The target is a DUF2271 domain-containing protein from Thermaceae, or possibly one domain of it.

Target sequence: MLKRYYSRRSFFRRVLGGALALGLSRAQAGKPWPQGFVLEVAFAYEGGGFRYRAPYVAAYVEDEKGNLVRTLALFLMPGKGERWWDALRRYYLLGDVAAMRALSGPTRPPGRYAVAWDGKDERGRTVTQGVYYVCVEYAREHGPYELFREKVELSDKPFQKAYTLKGELKEVVLDYRKKA

Starting minibinder: SFARRQLRFVRESAEDLRRIGGSLEEIRRFVQLSAYHARRLAARDDPEAARRLLAAVRASLDDLYEESRREGPPRFPEPEAQALLDELERRLSE

This is the structural model for those sequences.
Amino acid sequence: MLKRYYSRRSFFRRVLGGALALGLSRAQAGKPWPQGFVLEVAFAYEGGGFRYRAPYVAAYVEDEKGNLVRTLALFLMPGKGERWWDALRRYYLLGDVAAMRALSGPTRPPGRYAVAWDGKDERGRTVTQGVYYVCVEYAREHGPYELFREKVELSDKPFQKAYTLKGELKEVVLDYRKKA
Amino acid sequence: SFARRQLRFVRESAEDLRRIGGSLEEIRRFVQLSAYHARRLAARDDPEAARRLLAAVRASLDDLYEESRREGPPRFPEPEAQALLDELERRLSE
């Protein structure tokens, strides 16, 4: 019980961080996500062979500062597989283990998958237009690690971008437009 | 091995932060997760691996700080870097 020093500096840093966040929020207020727009994130991976284990995958959005805004997909193996969840090292760094368990579905076989973002953050609040990073993170037990992370401008102008990748993660397609 | 996996996590996460750029919050989480892994190594009767992991974390933070200074105003000042190292030492003593 000799080293119960929670640093007094942590208190000061928390206070300063709060003031800066408020200032930044006001200065960065902008146009809301355009009504009816959806960002679709499609990704495809291949694999197989003897003793193949499907990958852990996270699809998610970061703000311009690299903070987690929204988890779109989370393919994890629960139970004993939880000791491998830090293989998604960026998402594990940004996220919260309790949220990972609540948000996860099972791992998926090789194939093509798509998820959609309606422009709401983890708390259900509509985000502003601006710069974001779209991420697809891929890790296979005893296999490769791959991170797709691309900066996008999310405005009232639609776009589609397709990326051909070199690893087991073969393709990511971003499709941003107004849906009916 | 377990020790090799933990050292790889530290090295690769630090490289990601250097390449991508890391916010102060991301660097804090890197320190916290690395301290968690070092404590797991110590709990498994491998204090030498825990010490190697701590040394790798400190080296990584030094590199991140030095690169921050070269590219313009530092993303975190020296007091912030010292606070992160102090937190790592605190976590390893728990």
């Amino acid at each position: 019980m000799l080293k119960r020093y929670y640093s007094r500096r942590s208190f000061f840093r928390r206070v300063l961080g709060g003031a800066l966040a408020l200032g930044l929020s006001r200065a960065q207020a902008g146009k809301p996500w355009p009504q009816g727009f959806v960002l679709e994130v499609a990704f495809a991976y291949e694999g197989g062979g003897f003793r193949y284990r499907a990958p852990y995958v996270a699809a998610y959005v970061e703000d311009e500062k690299g903070n987690l805004v929204r988890t779109l997909a989370l393919f994890l193996m629960p139970g004993k597989g939880e000791r491998w969840w830090d293989a998604l090292r960026r998402y594990y760094l940004l996220g919260d283990v309790a949220a990972m368990r609540a948000l996860s579905g099972p791992t998926r076989p090789p194939g093509r998958y798509a998820v959609a973002w309606d422009g709401k953050d983890e708390r259900g609040r509509t985000v502003t237009q601006g710069v974001y990073y779209v991420c697809v993170e891929y890790a296979r037990e005893h296999g490769p690690y791959e991170l797709f992370r691309e900066k996008v401008e999310l405005s009232d102008k639609p776009f589609q971008k397709a990326y051909t990748l070199k690893g087991e993660l073969k393709e990511v397609v971003l499709d941003y437009r107004k849906k009916a | 091995s377990f020790a090799r996996r933990q050292l790889r996590f530290v090295r690769e996460s630090a490289e990601d932060l250097r390449r991508i750029g890391g916010s102060l919050e991301e660097i804090r989480r890197f320190v916290q997760l690395s301290a968690y892994h070092a404590r797991r190594l110590a709990a498994r009767d491998d204090p030498e691996a825990a010490r190697r992991l701590l040394a790798a974390v400190r080296a990584s933070l030094d590199d991140l700080y030095e690169e921050s200074r070269r590219e313009g105003p530092p993303r975190f000042p020296e007091p912030e870097a010292q606070a992160l190292l102090d937190e790592l030492e605190r976590r390893l003593s728990e």

All structures and binding effects described here are computed predictions, and none has been measured.

## Trial 1: Q6K

Gln6, in the binder's first helix, only grazes the target's Asp86. Would the Q6K variant be predicted to bind better or worse than the starting design?

Result: Better. Lys6 forms a salt bridge with Asp86, and the binder shifts, bringing its Arg5 near the target's like-charged Arg83. Pairing the acid with a positive charge probably outweighs that repulsion. This variant becomes the template, the best design so far, on which further mutations are made.

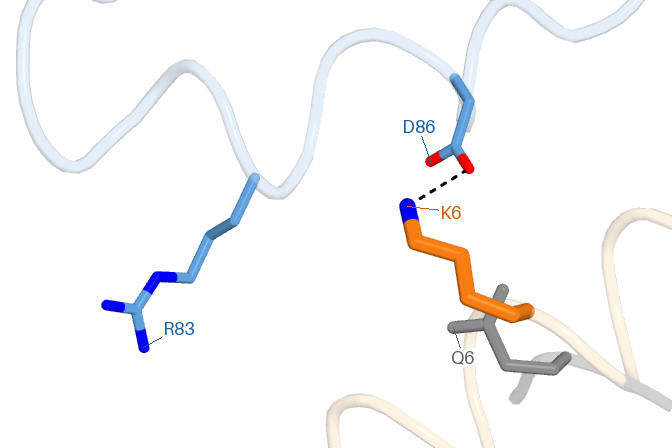
Q6K beside the target's Arg83 and Asp86, with the old side chain gray, the new one orange and target residues blue. Each close-up shows one of several predicted models, with close polar atoms joined by dashes; only those that persist from model to model count as bonds in the text.

## Trial 2: S13V

The binder's Ser13, further along the first helix, makes slight contact with the target's Arg89. Would swapping the template for S13V improve our predicted hit?

Result: Yes, an improvement. Val13 rests against the target's Arg89 and Leu93. As the binder resettles, its Arg29 moves a backbone hydrogen bond from Leu93 to Leu94. Valine likely suits the greasy surface of a leucine and an arginine stem better than a hydroxyl does. S13V is kept.

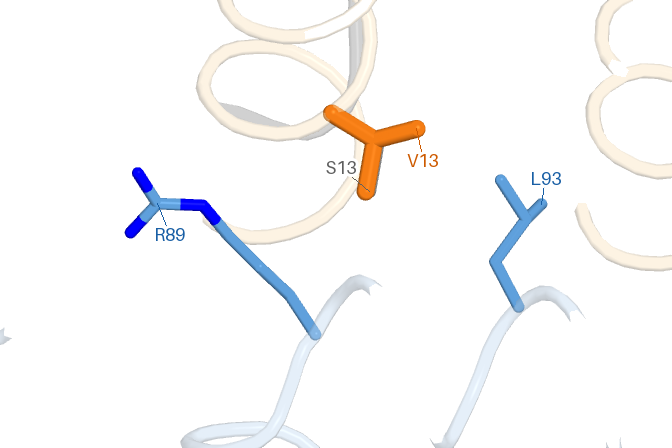
S13V with the target's Arg89 and Leu93, the old binder overlaid on the new position.

## Trial 3: E12L+E26D+P74E

In the binder, first-helix Glu12 forms a salt bridge with the target's Arg89. Second-helix Glu26 pairs with Arg90 but lies near the target's Glu62, and loop residue Pro74 has no lasting contact. Is predicted binding lower or higher after E12L+E26D+P74E?

Result: Higher. Leu12 gives up the salt bridge but still leans on Arg89, Asp26 holds Arg90 without approaching Glu62, and Glu74 finds no steady partner. The binder moves, and its Arg29 gains a hydrogen bond to the target's Asn67. Nonpolar packing or reduced repulsion could contribute, but this trial cannot separate the mutations. All three enter the template.

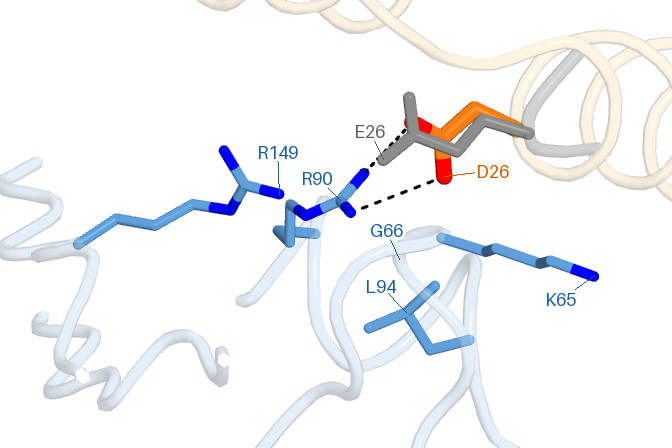
E26D among the target's Lys65, Gly66, Arg90, Leu94 and Arg149.

## Trial 4: L33V

Leu33, in the binder's second helix, lies against the target's Tyr92 and Leu93. Would L33V be expected to bind better or worse than the template?

Result: Neither; about the same. The shorter valine reaches only Tyr92. In the adjusted fit, the binder's His37 gains a hydrogen bond to Asp86, while its Arg5 and Ser23 lose theirs to the target backbone. These changes may roughly cancel. Leu33 stays.

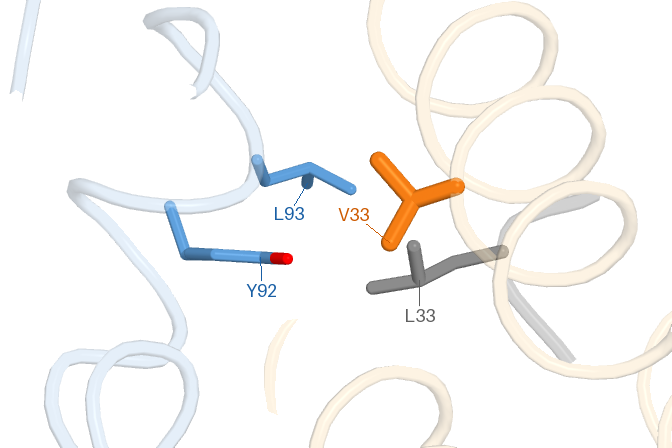
L33V next to the target's Tyr92 and Leu93.

## Trial 5: D26E

The binder's Asp26 forms a salt bridge with the target's Arg90. Would returning to glutamate with D26E improve our predicted hit?

Result: No, it's a lateral change. Glu26 keeps the bridge but again nears the target's Glu62. The binder's Arg29 loses its bond to Asn67, and its Ile20 picks up Arg149. Either acid seems to serve, so E26D alone probably does not explain the gain in trial 3. The template keeps Asp26.

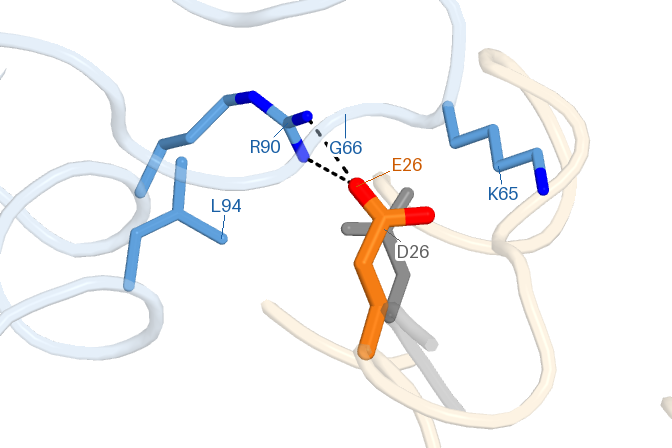
D26E with the target's Lys65, Gly66, Arg90 and Leu94.

## Trial 6: K6Y+F9D+S23E

The binder's Lys6 pairs with the target's Asp86, and Phe9 sits against Asp86, Arg89 and Tyr92. Ser23, in the loop after the first helix, hydrogen-bonds to the target backbone at Lys65. Is computed binding lower or higher after K6Y+F9D+S23E?

Result: Much lower, and the binder can no longer be placed reliably. Removing a positive charge and replacing a packed ring with an acid beside Asp86 plausibly hurts, though no single mutation can be blamed here. The template stands.

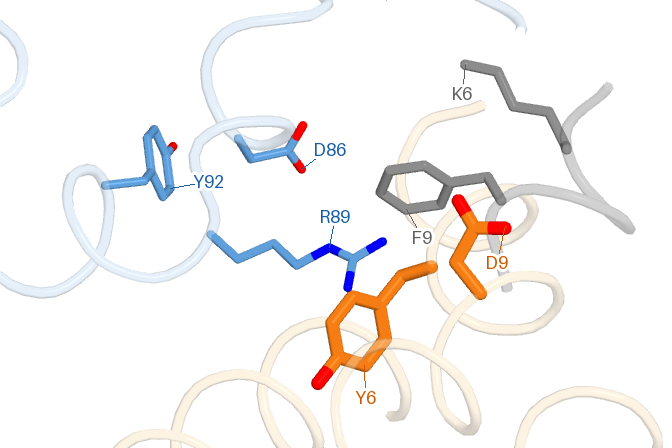
F9D and K6Y near the target's Asp86, Arg89 and Tyr92.

## Trial 7: R29E

Arg29, in the binder's second helix, hydrogen-bonds to the target's Asn67 and lies across Leu93 and Leu94. Would R29E be predicted to bind better or worse than the template?

Result: Far worse, with no dependable bound arrangement. Glutamate is shorter and cannot donate a hydrogen bond, so it probably neither covers the leucines nor replaces the link to the target's loop. Arg29 is retained.

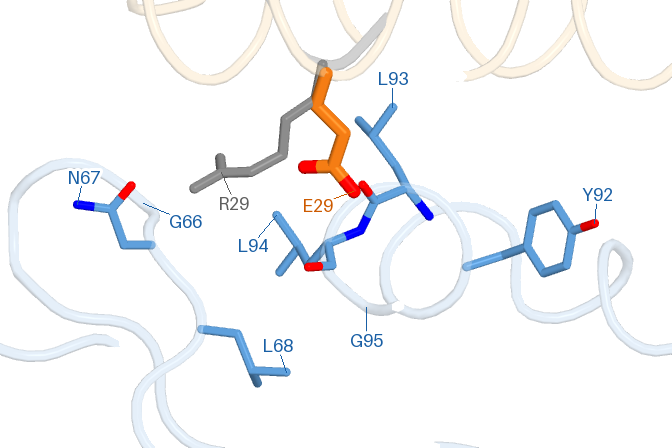
R29E overlaid on the template's position, near the target's Asn67, Leu93 and Leu94.

## Trial 8: K6Y

The binder's Lys6, salt-bridged to the target's Asp86, now changes alone. Would K6Y improve our hit in the model?

Result: No, a setback. Tyr6 only brushes Asp86, much as glutamine did, which supports the idea that charge matters here. The loss is smaller than in trial 6, suggesting that F9D, S23E or both added to that one. Lys6 stays.

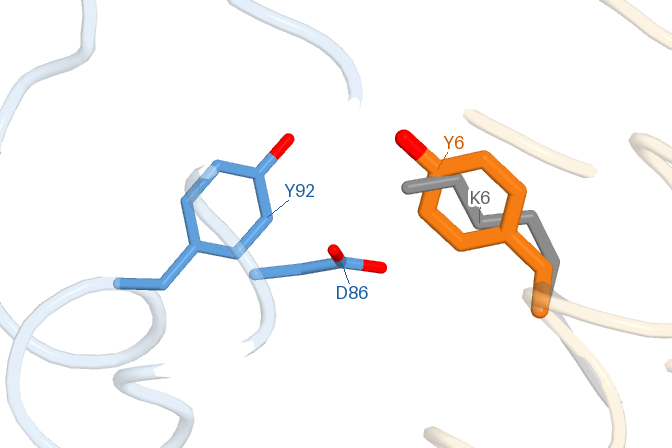
K6Y beside the target's Asp86 and Tyr92.

## Trial 9: F30A

Phe30, in the binder's second helix, has only a glancing contact with the target's Leu93. Is predicted binding lower or higher after F30A?

Result: Much lower, and the model finds no convincing way to seat the binder. So faint a contact does not explain this. The ring may instead support the binder's own helix packing, where alanine would leave a cavity. The mutation is dropped.

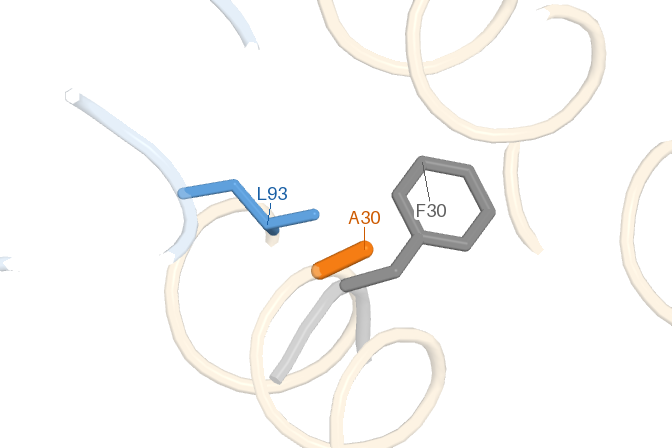
F30A overlaid on the template's position, with the target's Leu93.

## Trial 10: F9Y

The binder's Phe9 nestles against the target's Asp86, Arg89 and Tyr92. Would F9Y be expected to bind better or worse than the template?

Result: Neither; about the same. Tyr9 keeps those contacts and adds a hydrogen bond to the backbone of Arg89. However, the binder shifts, and its Val13 and Asp16 stop packing against that arginine, perhaps offsetting the new bond. Phe9 remains.

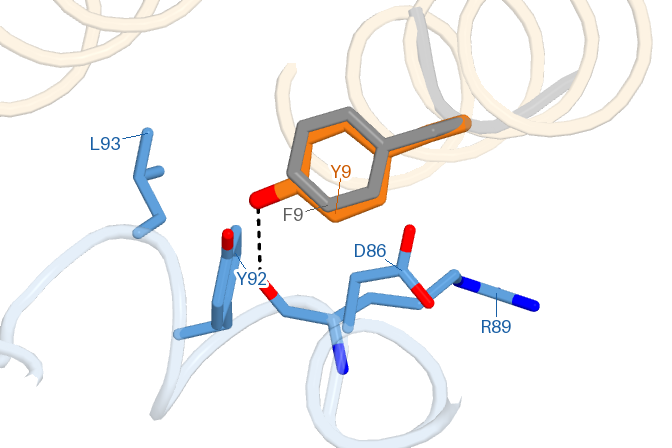
F9Y with the target's Asp86, Arg89, Tyr92 and Leu93, the old binder overlaid on the new position.

## Trial 11: S23T

The binder's loop residue Ser23 hydrogen-bonds to the backbone of the target's Lys65. Would swapping in S23T improve our predicted hit?

Result: No, it's a lateral change. Thr23 makes the same bond despite a shift in the binder's position. Both residues carry a hydroxyl, and the extra methyl apparently adds little. The template is unchanged.

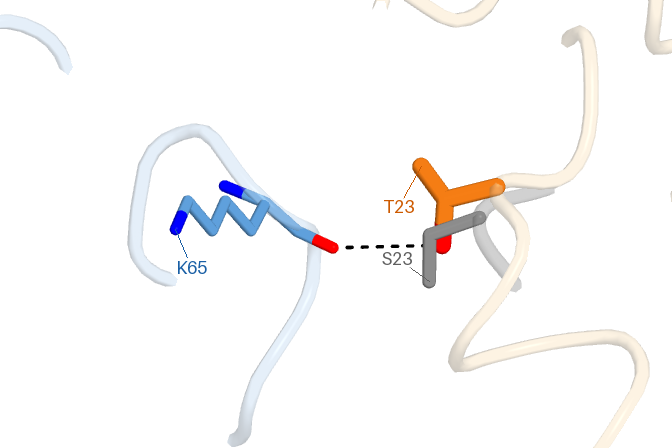
S23T beside the target's Lys65, the old binder overlaid on the new position.

## Trial 12: E25D+F30R+L33W

In the binder's second helix, Glu25 skims the target's Asn67, Phe30 skims Leu93, and Leu33 rests on Tyr92. Leu33 also meets Leu93. Is modelled binding lower or higher after E25D+F30R+L33W?

Result: Much lower, with no trustworthy placement of the binder. Losing Phe30 again fits a structural role for that ring, but a bulky tryptophan could also crowd the interface, and E25D cannot be ruled out. None is kept.

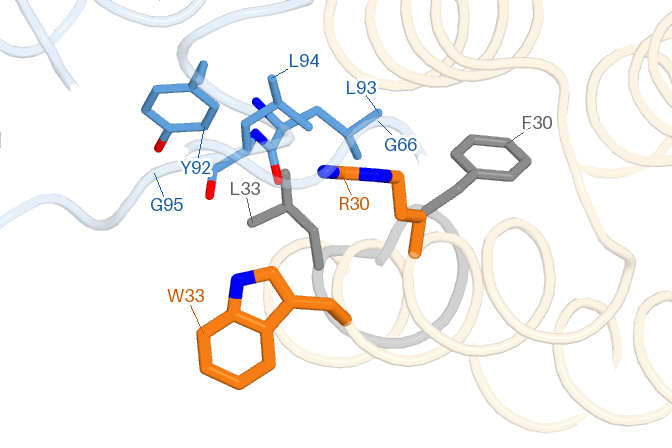
L33W and F30R overlaid on the template's position, near the target's Tyr92, Leu93 and Leu94.

## Trial 13: H37F

His37, further along the binder's second helix, lightly touches the target's Tyr92. Would H37F be predicted to bind better or worse than the template?

Result: Better. The binder repositions, yet Phe37 also makes only light contact with Tyr92, so the contacts do not account for the gain. A less polar ring may simply sit more comfortably beside the tyrosine. H37F joins the template.

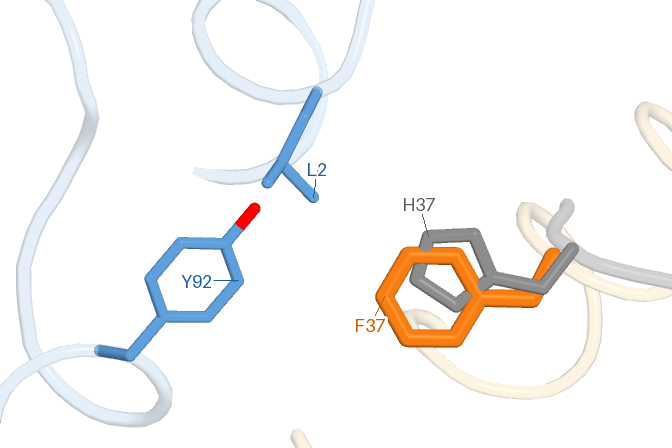
H37F with the target's Leu2 and Tyr92, the old binder overlaid on the new position.

## Trial 14: D16F

Asp16, in the binder's first helix, lies against the target's Arg89 and forms a salt bridge with it. Would D16F improve our predicted hit?

Result: No, a large setback. Phe16 settles against the target's Arg90 and Leu147 instead. The binder shifts, and although its Phe37 now packs against Tyr92, its Arg5 loses a salt bridge to Asp86 and approaches Arg83. The new packing apparently cannot repay the lost charge pairs. Asp16 stays.

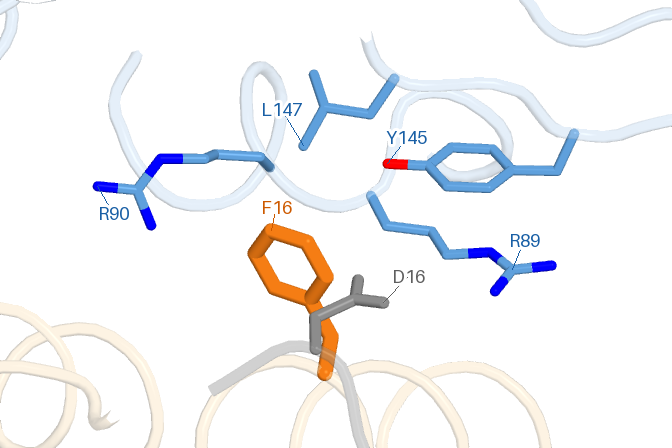
D16F among the target's Arg89, Arg90, Tyr145 and Leu147.

## Trial 15: R28M

Arg28, in the binder's second helix, has no consistent contact with the target. Is computed binding lower or higher after R28M?

Result: Lower. The binder moves, and Met28 just reaches Phe11 near the target's N-terminus. The contacts offer no clear explanation, though arginine may help the binder's own stability or charge balance. Arg28 is retained.

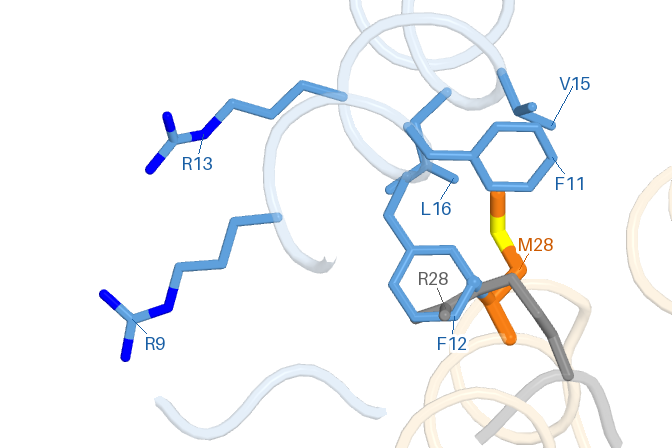
R28M near the target's Arg9, Phe11, Phe12, Arg13, Val15 and Leu16.

## Trial 16: F9N+S23D+R29L

The binder's Phe9 contacts the target's Asp86, Arg89 and Tyr92, and Ser23 bonds to the Lys65 backbone. Arg29 bonds to Asn67 while covering Leu93 and Leu94. Would F9N+S23D+R29L be expected to bind better or worse than the template?

Result: Far worse, and the bound arrangement is uncertain. An aromatic ring, a hydroxyl and arginine's hydrogen bonding all disappear together, so the cause cannot be assigned to any one. The template stands.

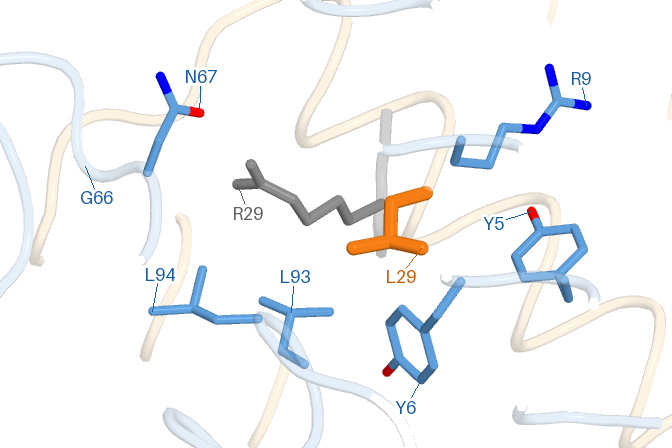
R29L overlaid on the template's position, with target residues including Asn67, Leu93 and Leu94.

## The final design

The best design comes from trial 13 and carries Q6K+E12L+S13V+E26D+H37F+P74E. It is predicted to bind far better than the starting design, with a confidently modelled interface.

Final sequence: SFARRKLRFVRLVAEDLRRIGGSLEDIRRFVQLSAYFARRLAARDDPEAARRLLAAVRASLDDLYEESRREGPERFPEPEAQALLDELERRLSE

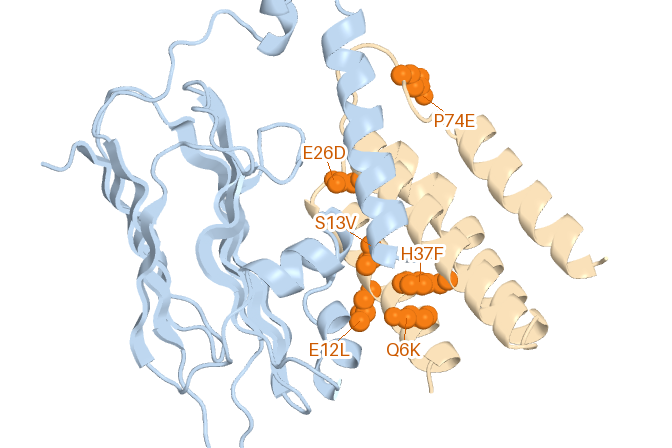
The final complex, with the target pale blue, the binder pale orange and side chains that differ from the start as orange spheres.

## What this target wants

The predictions favor matching the charges on the target's helical stretch from Asp86 to Leu94. The binder's Arg5 and Lys6 pair with Asp86, Asp16 with Arg89, and either acid at position 26 with Arg90.

Around those pairs, they favor nonpolar packing: phenylalanine or tyrosine at binder position 9, valine at 13, leucine or valine at 33, and phenylalanine at 37. Leucine at 12 is compatible, though never tested alone. Toward the target's loop, the binder's Arg29 reaches Asn67 while covering Leu93 and Leu94, and serine or threonine at 23 bonds to the Lys65 backbone.

The predictions argue against trading the charges at binder positions 6 and 16 for rings, or reversing the charge at 29. They also caution against treating residues with little target contact as expendable, since both F30A and R28M weaken modelled binding.